# Side-chain swaps in a minibinder against a carboxymuconolactone decarboxylase family protein

The surface covered by the binder, on a bacterial carboxymuconolactone decarboxylase family protein, was mostly helical and mixed aromatic and aliphatic side chains with polar and charged ones. All structures and shifts in binding were computed, and none was checked by experiment.

Target sequence: MTVDFTDQLDPTAKKEFHRRYYQSWSSFWKDLKYLLSNRSQIKTAMSSPQLNPAFRERLMLAVTEVNLCRYCRTFHVGQARQAGISIEEITVYLKGIIPVEVPDEQKLAVCYAKHWAETNSQPDPDYIDQVKETYGDDGFKAINMVLRMITMGNLLGNTWDYLLFKISFGQWGQ

Starting binder sequence: DYFYFNFGGDDEDKDEARRQFIFVFLNGLEKALENLKNPKVVFEYLFIGLMFLLFYLIYFFDDE

Folding the sequences together gives this model.
């Protein structure tokens, strides 16, 4: 049993922060070091002909709607629109669902992105194998880099919201 | 109407992406300044700016 003394003193403090965030500085530093050490792979992924802009934004929306980063949602809804993704498709992502509008060749990767987020970046090996088989080793590396970038962004946004939540006694950050 | 960030393509596309990153950062700063009396809004825009700076450095730092 875990008892939060603050929750007992303030009825509104019974609110809890449920989104995934960086719980330690070392976790953030590990994610940052990985991206900085692999900048060439980031550039390759973001210029990959296989991962066109709409495909990348679909991956990012799928991850963002598991982690529920408010800032990332607003930004990537806009980016998805600019990449040609319809409002109808985007609305389905915002419900936490993978839309039927996703092109058939992208569906495995978009579902994988949701799975990757739901497993806290520890996906099932069978799923990894399927993505590698479908998109090749280079395609998998590109997809992986996109997922790591959006995940760091999601967790930073949620960490910021967690801090706002704590300093405001539950009034901000939700 | 959001700007699209094109991280691939030729040098002109990358220059456009840099300009769009800077535009979004400056717009966030302007909105924070317009809302100085509301500390919640200021903190939220400050974070957005810091996130754009972080990803700008990750992606573009060695391209100069």
């Amino acid at each position: 049993m875990t008892v939060d003394f603050t929750d007992q003193l303030d009825p509104t403090a019974k609110k809890e922060f449920h989104r995934r965030y960086y719980q330690s500085w070392s976790s953030f530093w590990k994610d940052l070091k990985y991206l900085l050490s692999n900048r060439s792979q980031i550039k390759t992924a973001m210029s990959s002909p296989q991962l066109n802009p709409a495909f990348r934004e679909r991956l990012m929306l799928a991850v963002t709607e598991v982690n529920l980063c408010r800032y990332c949602r607003t930004f990537h809804v806009g980016q998805a629109r600019q990449a040609g993704i319809s409002i109808e498709e985007i609305t389905v992502y915002l419900k936490g669902i993978i839309p039927v509008e996703v092109p058939d060749e992208q569906k495995l990767a978009v579902c994988y992105a949701k799975h990757w987020a739901e497993t806290n970046s520890q996906p099932d090996p069978d799923y990894i194998d399927q993505v590698k088989e479908t998109y090749g080793d280079d395609g998998f590396k590109a997809i992986n880099m996109v997922l790591r970038m959006i995940t760091m962004g999601n967790l930073l946004g949620n960490t910021w919201d967690y801090l706002l939540f704590k300093i405001s006694f539950g009034q901000w950050g939700q | 109407d959001y700007f699209y960030f094109n991280f691939g393509g030729d040098d002109e596309d990358k220059d456009e992406a840099r300009r769009q990153f800077i535009f979004v950062f400056l717009n966030g700063l302007e909105k924070a300044l317009e809302n100085l009396k509301n500390p919640k809004v200021v903190f939220e825009y400050l974070f957005i700016g810091l996130m754009f700076l972080l990803f700008y450095l990750i992606y573009f730092f060695d391209d100069e």

The 64-residue starting binder could not be placed reliably on the target. Each variant was built on, and compared with, the best design so far, termed the current lead.

## F5I

F5I was predicted to strengthen binding and was carried forward. The binder now took a defined position, with I5, in its N-terminal loop, lying against target F75 and hydrogen bonding through its backbone to target Q79. A compact, branched side chain may have fitted beside F75 more easily than a second ring.

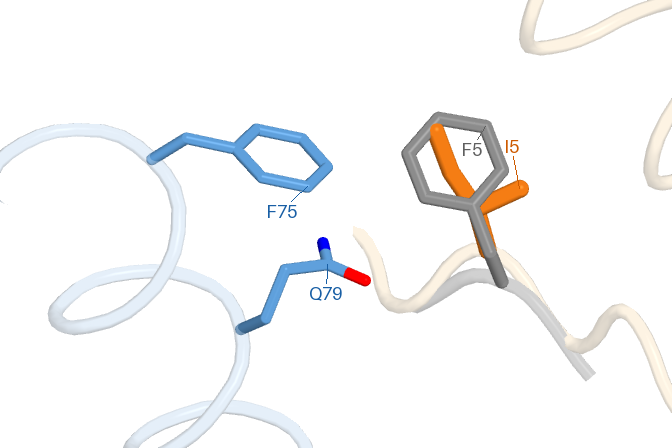
F5I beside target F75 and Q79, with the old side chain gray, the new one orange and target residues blue. In every panel, a dashed line is a polar contact in that particular model; a bond that most other predictions lack is treated as absent in the text.

## Y4D

Y4D gave a poorer predicted binder and was dropped. The loop tyrosine had contacted target P53, E57, Q79, Q82 and A83 and hydrogen bonded to R56. With aspartate, the binder's placement became uncertain. The short acid probably could not span this patch and may have been repelled by E57.

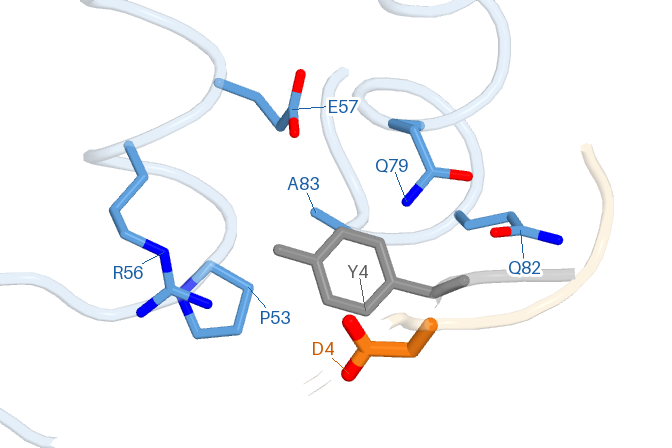
Y4D with target P53, R56, E57, Q79, Q82 and A83.

## F52I

F52I, in the binder's second helix, was computed to be unfavorable and was not kept. F52 had rested against target F75, whereas the variant had no dependable binding geometry. Isoleucine suited position 5, but reaching the same target ring from here may have required the longer aromatic side chain.

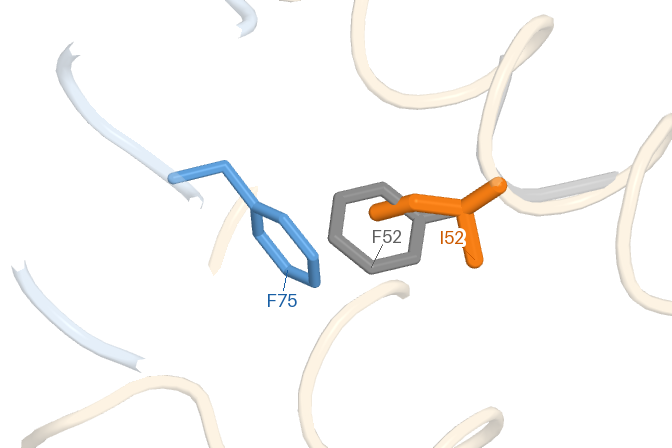
F52I next to target F75.

## F3E/G28N/Y59F

Together, F3E/G28N/Y59F were expected to hurt, and the current lead stood. Loop residue F3 had made a backbone hydrogen bond to target Q79, G28 in the first helix had no stable target contact, and Y59 in the second had met target I42, K43 and M46. The variant could not be placed reliably, and no single swap could be blamed.

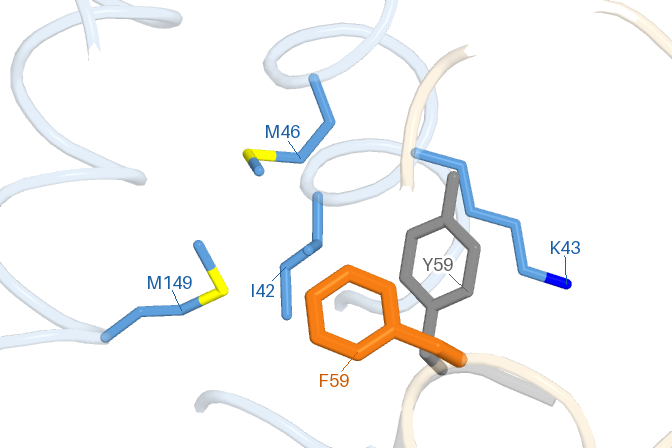
Y59F with target I42, K43, M46 and M149.

## K14R

K14R, in the first helix, was computed to be favorable and was retained. Lysine had made no lasting target contact, while arginine lay against target K43 despite their like charges. Binder I58 gained contact with target L35 but lost its backbone hydrogen bond to R39, and binder Y59 traded target K43 for M149. The added packing may have outweighed the repulsion.

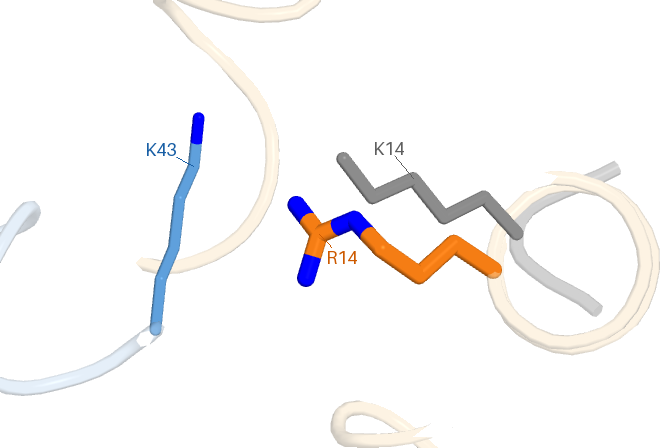
K14R alongside target K43.

## F3P/K40E/F43L

F3P/K40E/F43L produced a better predicted binder, which became the current lead. P3 kept the loop's backbone hydrogen bond to target Q79. In the second helix, E40 stayed against target W172 and added a hydrogen bond to the G173 backbone, while L43 preserved contacts with target W160 and L164 but not W172.

Binder I58 and Y59 also gained backbone hydrogen bonds to target R39, and I58 left target L35. The contributions of the three swaps could not be separated.

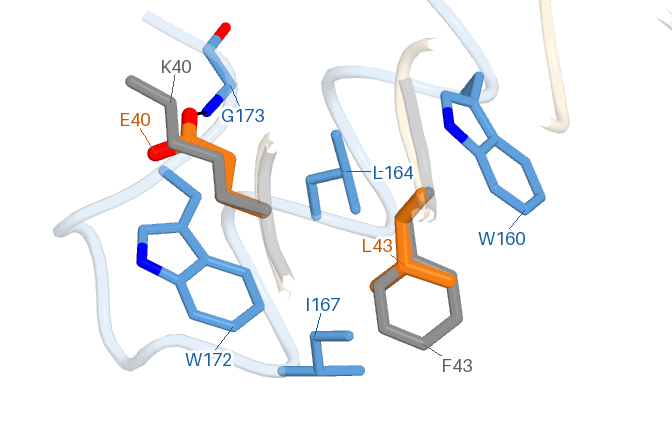
K40E and F43L with target W160, L164, I167, W172 and G173.

## P3Y

P3Y was predicted to weaken binding, so proline stayed. Tyrosine lost the backbone hydrogen bond to target Q79 and only grazed Q79 and Q82. Farther away, a backbone bond to target R39 shifted from binder Y59 to L57. Proline may have held the loop in a suitable shape, although the earlier phenylalanine had also allowed the Q79 bond.

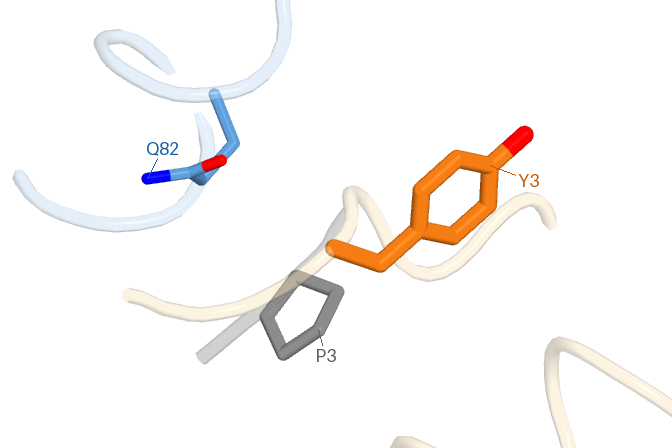
P3Y near target Q82.

## Y2P

Y2P left predicted binding essentially unchanged and was not adopted. Both loop residues only brushed target Q79 and Q82, with proline also skimming F75, so there was probably little to lose locally. The backbone hydrogen bonds from binder I58 and Y59 to target R39 disappeared without evident cost.

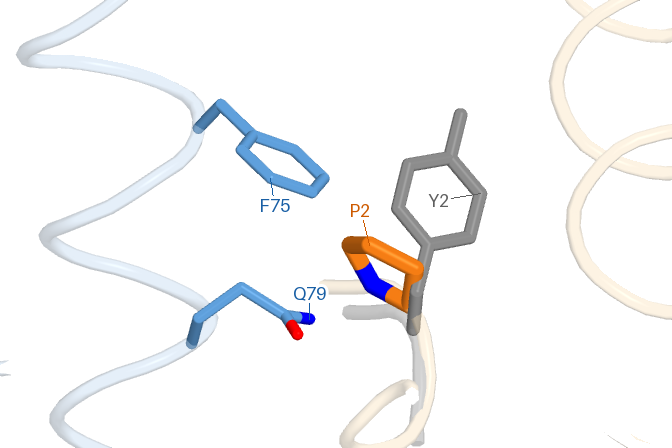
Y2P with target F75 and Q79.

## D1E

D1E was computed to be neutral and was set aside. The N-terminal aspartate had made glancing contact with target R81 and Q82, and glutamate found no steady partner. Binder Y59 again lost its backbone bond to target R39. Keeping the charge at a loosely engaged chain end probably changed little.

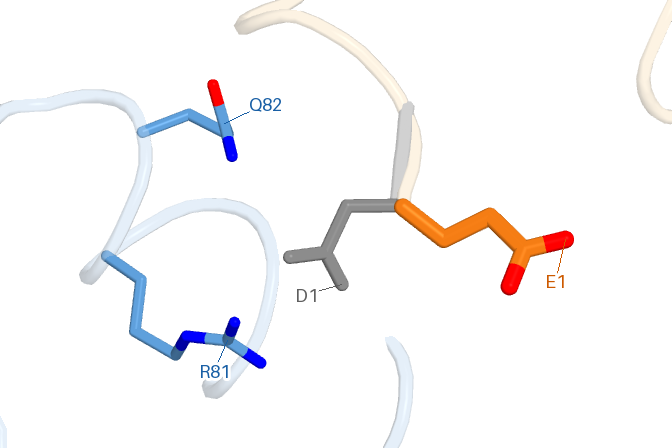
D1E with target R81 and Q82.

## G8N/L54Y/F61K

G8N/L54Y/F61K was a far poorer predicted binder and was discarded. The original residues had only light contacts: loop G8 with target M46 and S47, second-helix L54 with target L32, M152 and L156, and C-terminal loop F61 with target R39. The variant had no well-defined position on the target. Lost glycine flexibility, crowding by tyrosine or a new positive charge near R39 could each have contributed, but none was tested alone.

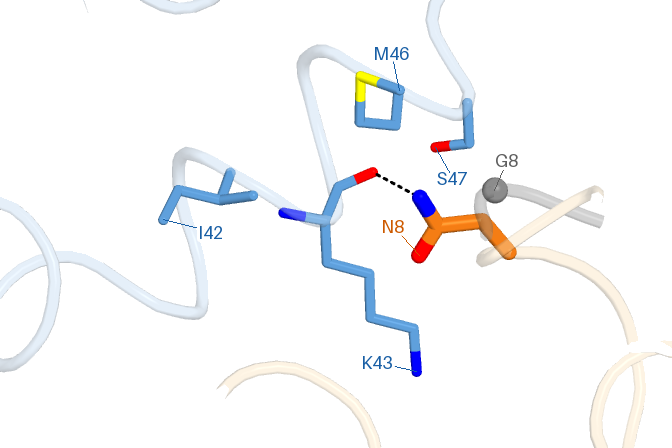
G8N with target I42, K43, M46 and S47.

## F55Y

F55Y, in the second helix, was expected to help and entered the current lead. Tyrosine retained the ring's contacts with target M152 and G153, added M149, and hydrogen bonded to the backbone of M149 and G153. Binder I58 and Y59 gained contacts with target M149 and M46, respectively. The hydroxyl appeared to find polar backbone partners in an otherwise nonpolar patch without sacrificing packing.

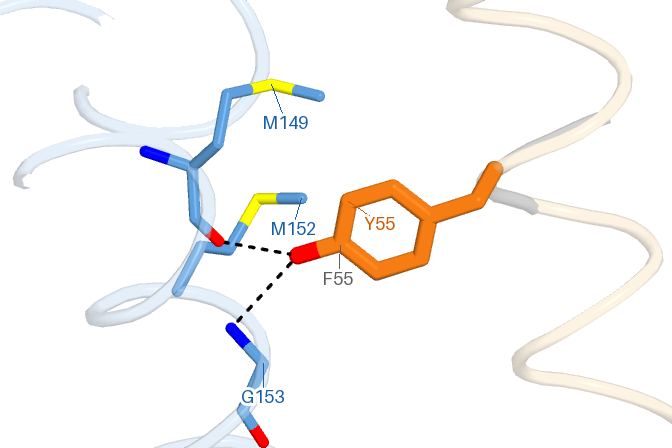
F55Y with target M149, M152 and G153.

## I5H

I5H was computed to be strongly unfavorable, and isoleucine was kept. Histidine left target F75 and Q79 for M46, R56, E57 and M60, hydrogen bonding to E57 and, through its backbone, to R56. Neighboring binder Y4 lost its hydrogen bond to target E57 and its packing with E57 and Q82. The polar ring seemed to draw the loop into an arrangement whose new bonds did not repay these losses.

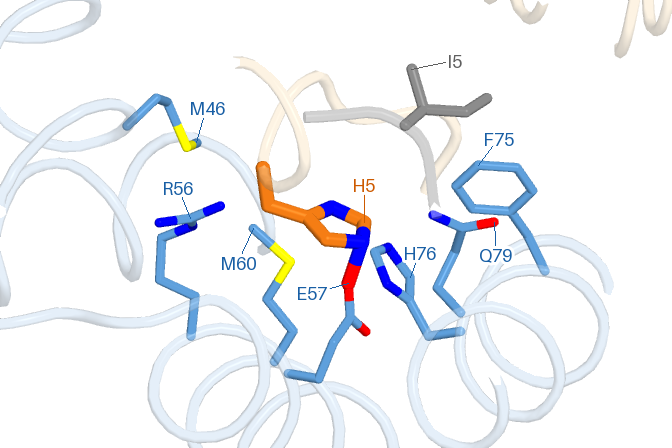
I5H, with the old binder overlaid on the new pose, among target M46, R56, E57, M60, F75, H76 and Q79.

## F7P

F7P was predicted to strengthen binding and was carried forward. Phenylalanine had scarcely reached target M46, whereas proline sat against it. Besides supplying this nonpolar contact, proline restricts backbone rotation and may have reduced the cost of ordering the N-terminal loop.

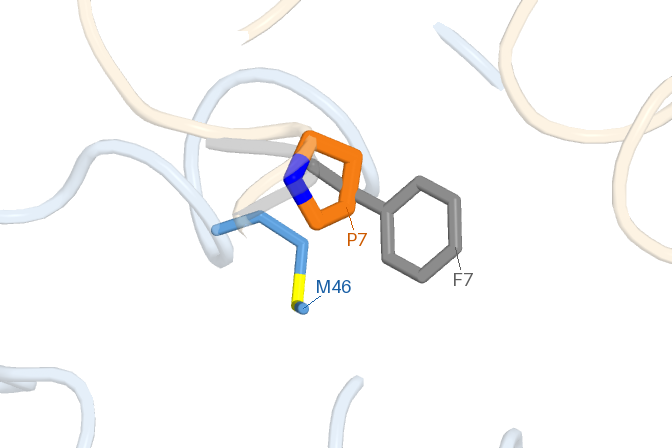
F7P beside target M46.

## A17S

A17S, in the first helix, was expected to hurt considerably and was rejected. Neither residue made a stable target contact, so direct interactions did not explain the result. Elsewhere, binder Y4 lost its hydrogen bond to target E57 and its packing with E57 and Q79, while binder I58 and Y59 picked up target L32 and K43. Serine favors helices less than alanine does and may have disturbed the binder's fold.

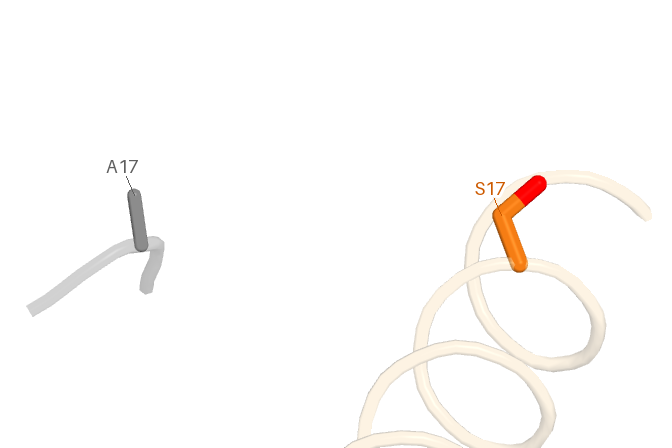
A17S, with the old binder overlaid on the new pose and no target residue close enough to draw.

## V41R/V42S

V41R/V42S was computed to be favorable, and both swaps were kept. Neither second-helix position engaged the target steadily before or after, although distant binder Y2 gained contact with target F75. The contacts offered no clear explanation. Replacing β-branched valines, which suit helices relatively poorly, may have steadied this segment.

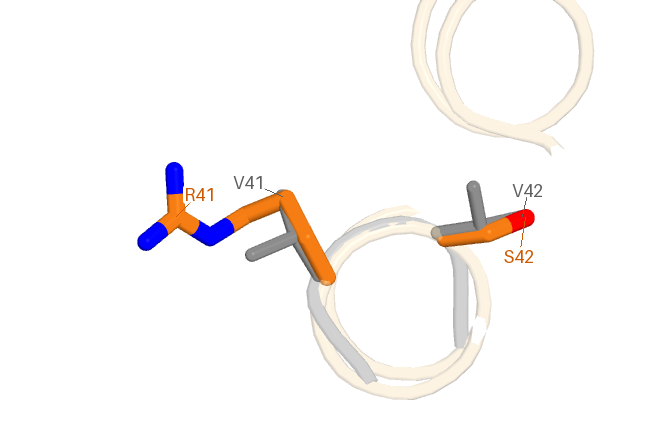
V41R and V42S, with no target residue close enough to draw.

## P39E

P39E made no appreciable difference to predicted binding, and proline remained. Near the start of the second helix, both residues leaned on target W172, suggesting that this contact did not depend on the proline ring.

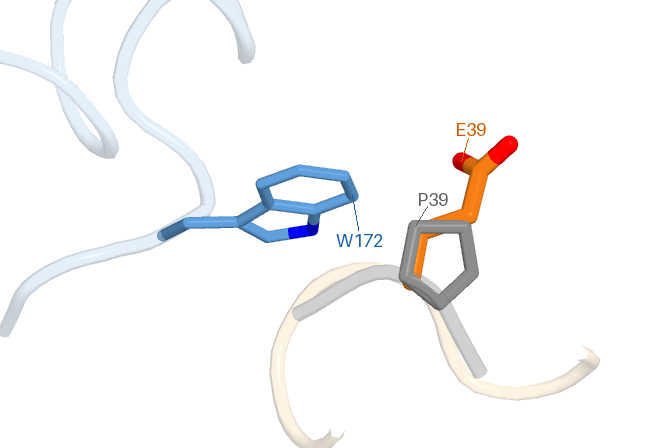
P39E next to target W172.

## The resulting design

The best design carried F3P/F5I/F7P/K14R/K40E/V41R/V42S/F43L/F55Y. It was a far better predicted binder than the start, with a confidently modelled interface.

Final binder sequence: DYPYINPGGDDEDRDEARRQFIFVFLNGLEKALENLKNPERSLEYLFIGLMFLLYYLIYFFDDE

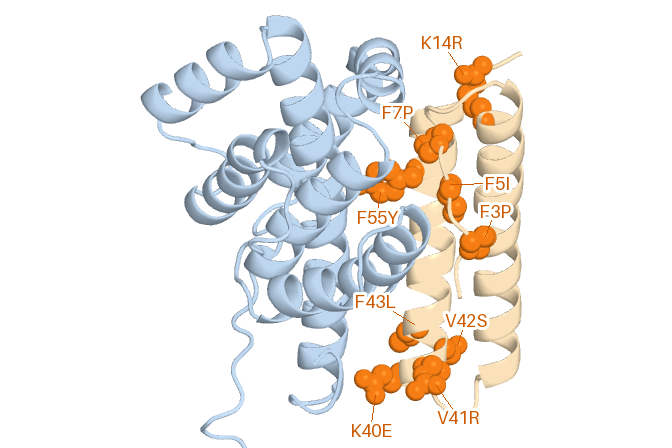
The whole final complex, with the target pale blue, the binder pale orange and side chains that differ from the start as orange spheres.

## What the predictions favored

The modelled interface rested mainly on the binder's N-terminal loop and second helix. In the loop, the predictions favored tyrosine at position 4 across target P53, Q79, Q82 and A83, a branched aliphatic residue at 5 against target F75, and prolines at 3 and 7. The backbone at 3 and 5 hydrogen bonded to target Q79, and binder N6 bonded to target R56.

The second helix presented a largely hydrophobic face. Binder L43, F47, I48 and M51 covered target Y71, G153, L156, G157, W160 and L164. An aromatic ring was favored at 52, against target F75, and tyrosine at 55, where it could reach the target backbone. Binder I58 and Y59 extended this face over target M149, with Y59 also meeting I42 and M46. Acidic binder residues bordered it: E40 hydrogen bonded to target G173, while E44 and the tail residues D62 and D63 formed salt bridges with target R70, R39 and K43, respectively. Several of these positions were never varied, so their roles rested on the modelled structure alone.

Binder positions 1, 2 and 39 tolerated the swaps tried. The predictions argued against tyrosine at 3, a short acid at 4, phenylalanine or histidine at 5, isoleucine at 52, and serine at 17, even though that position made no steady contact with the target.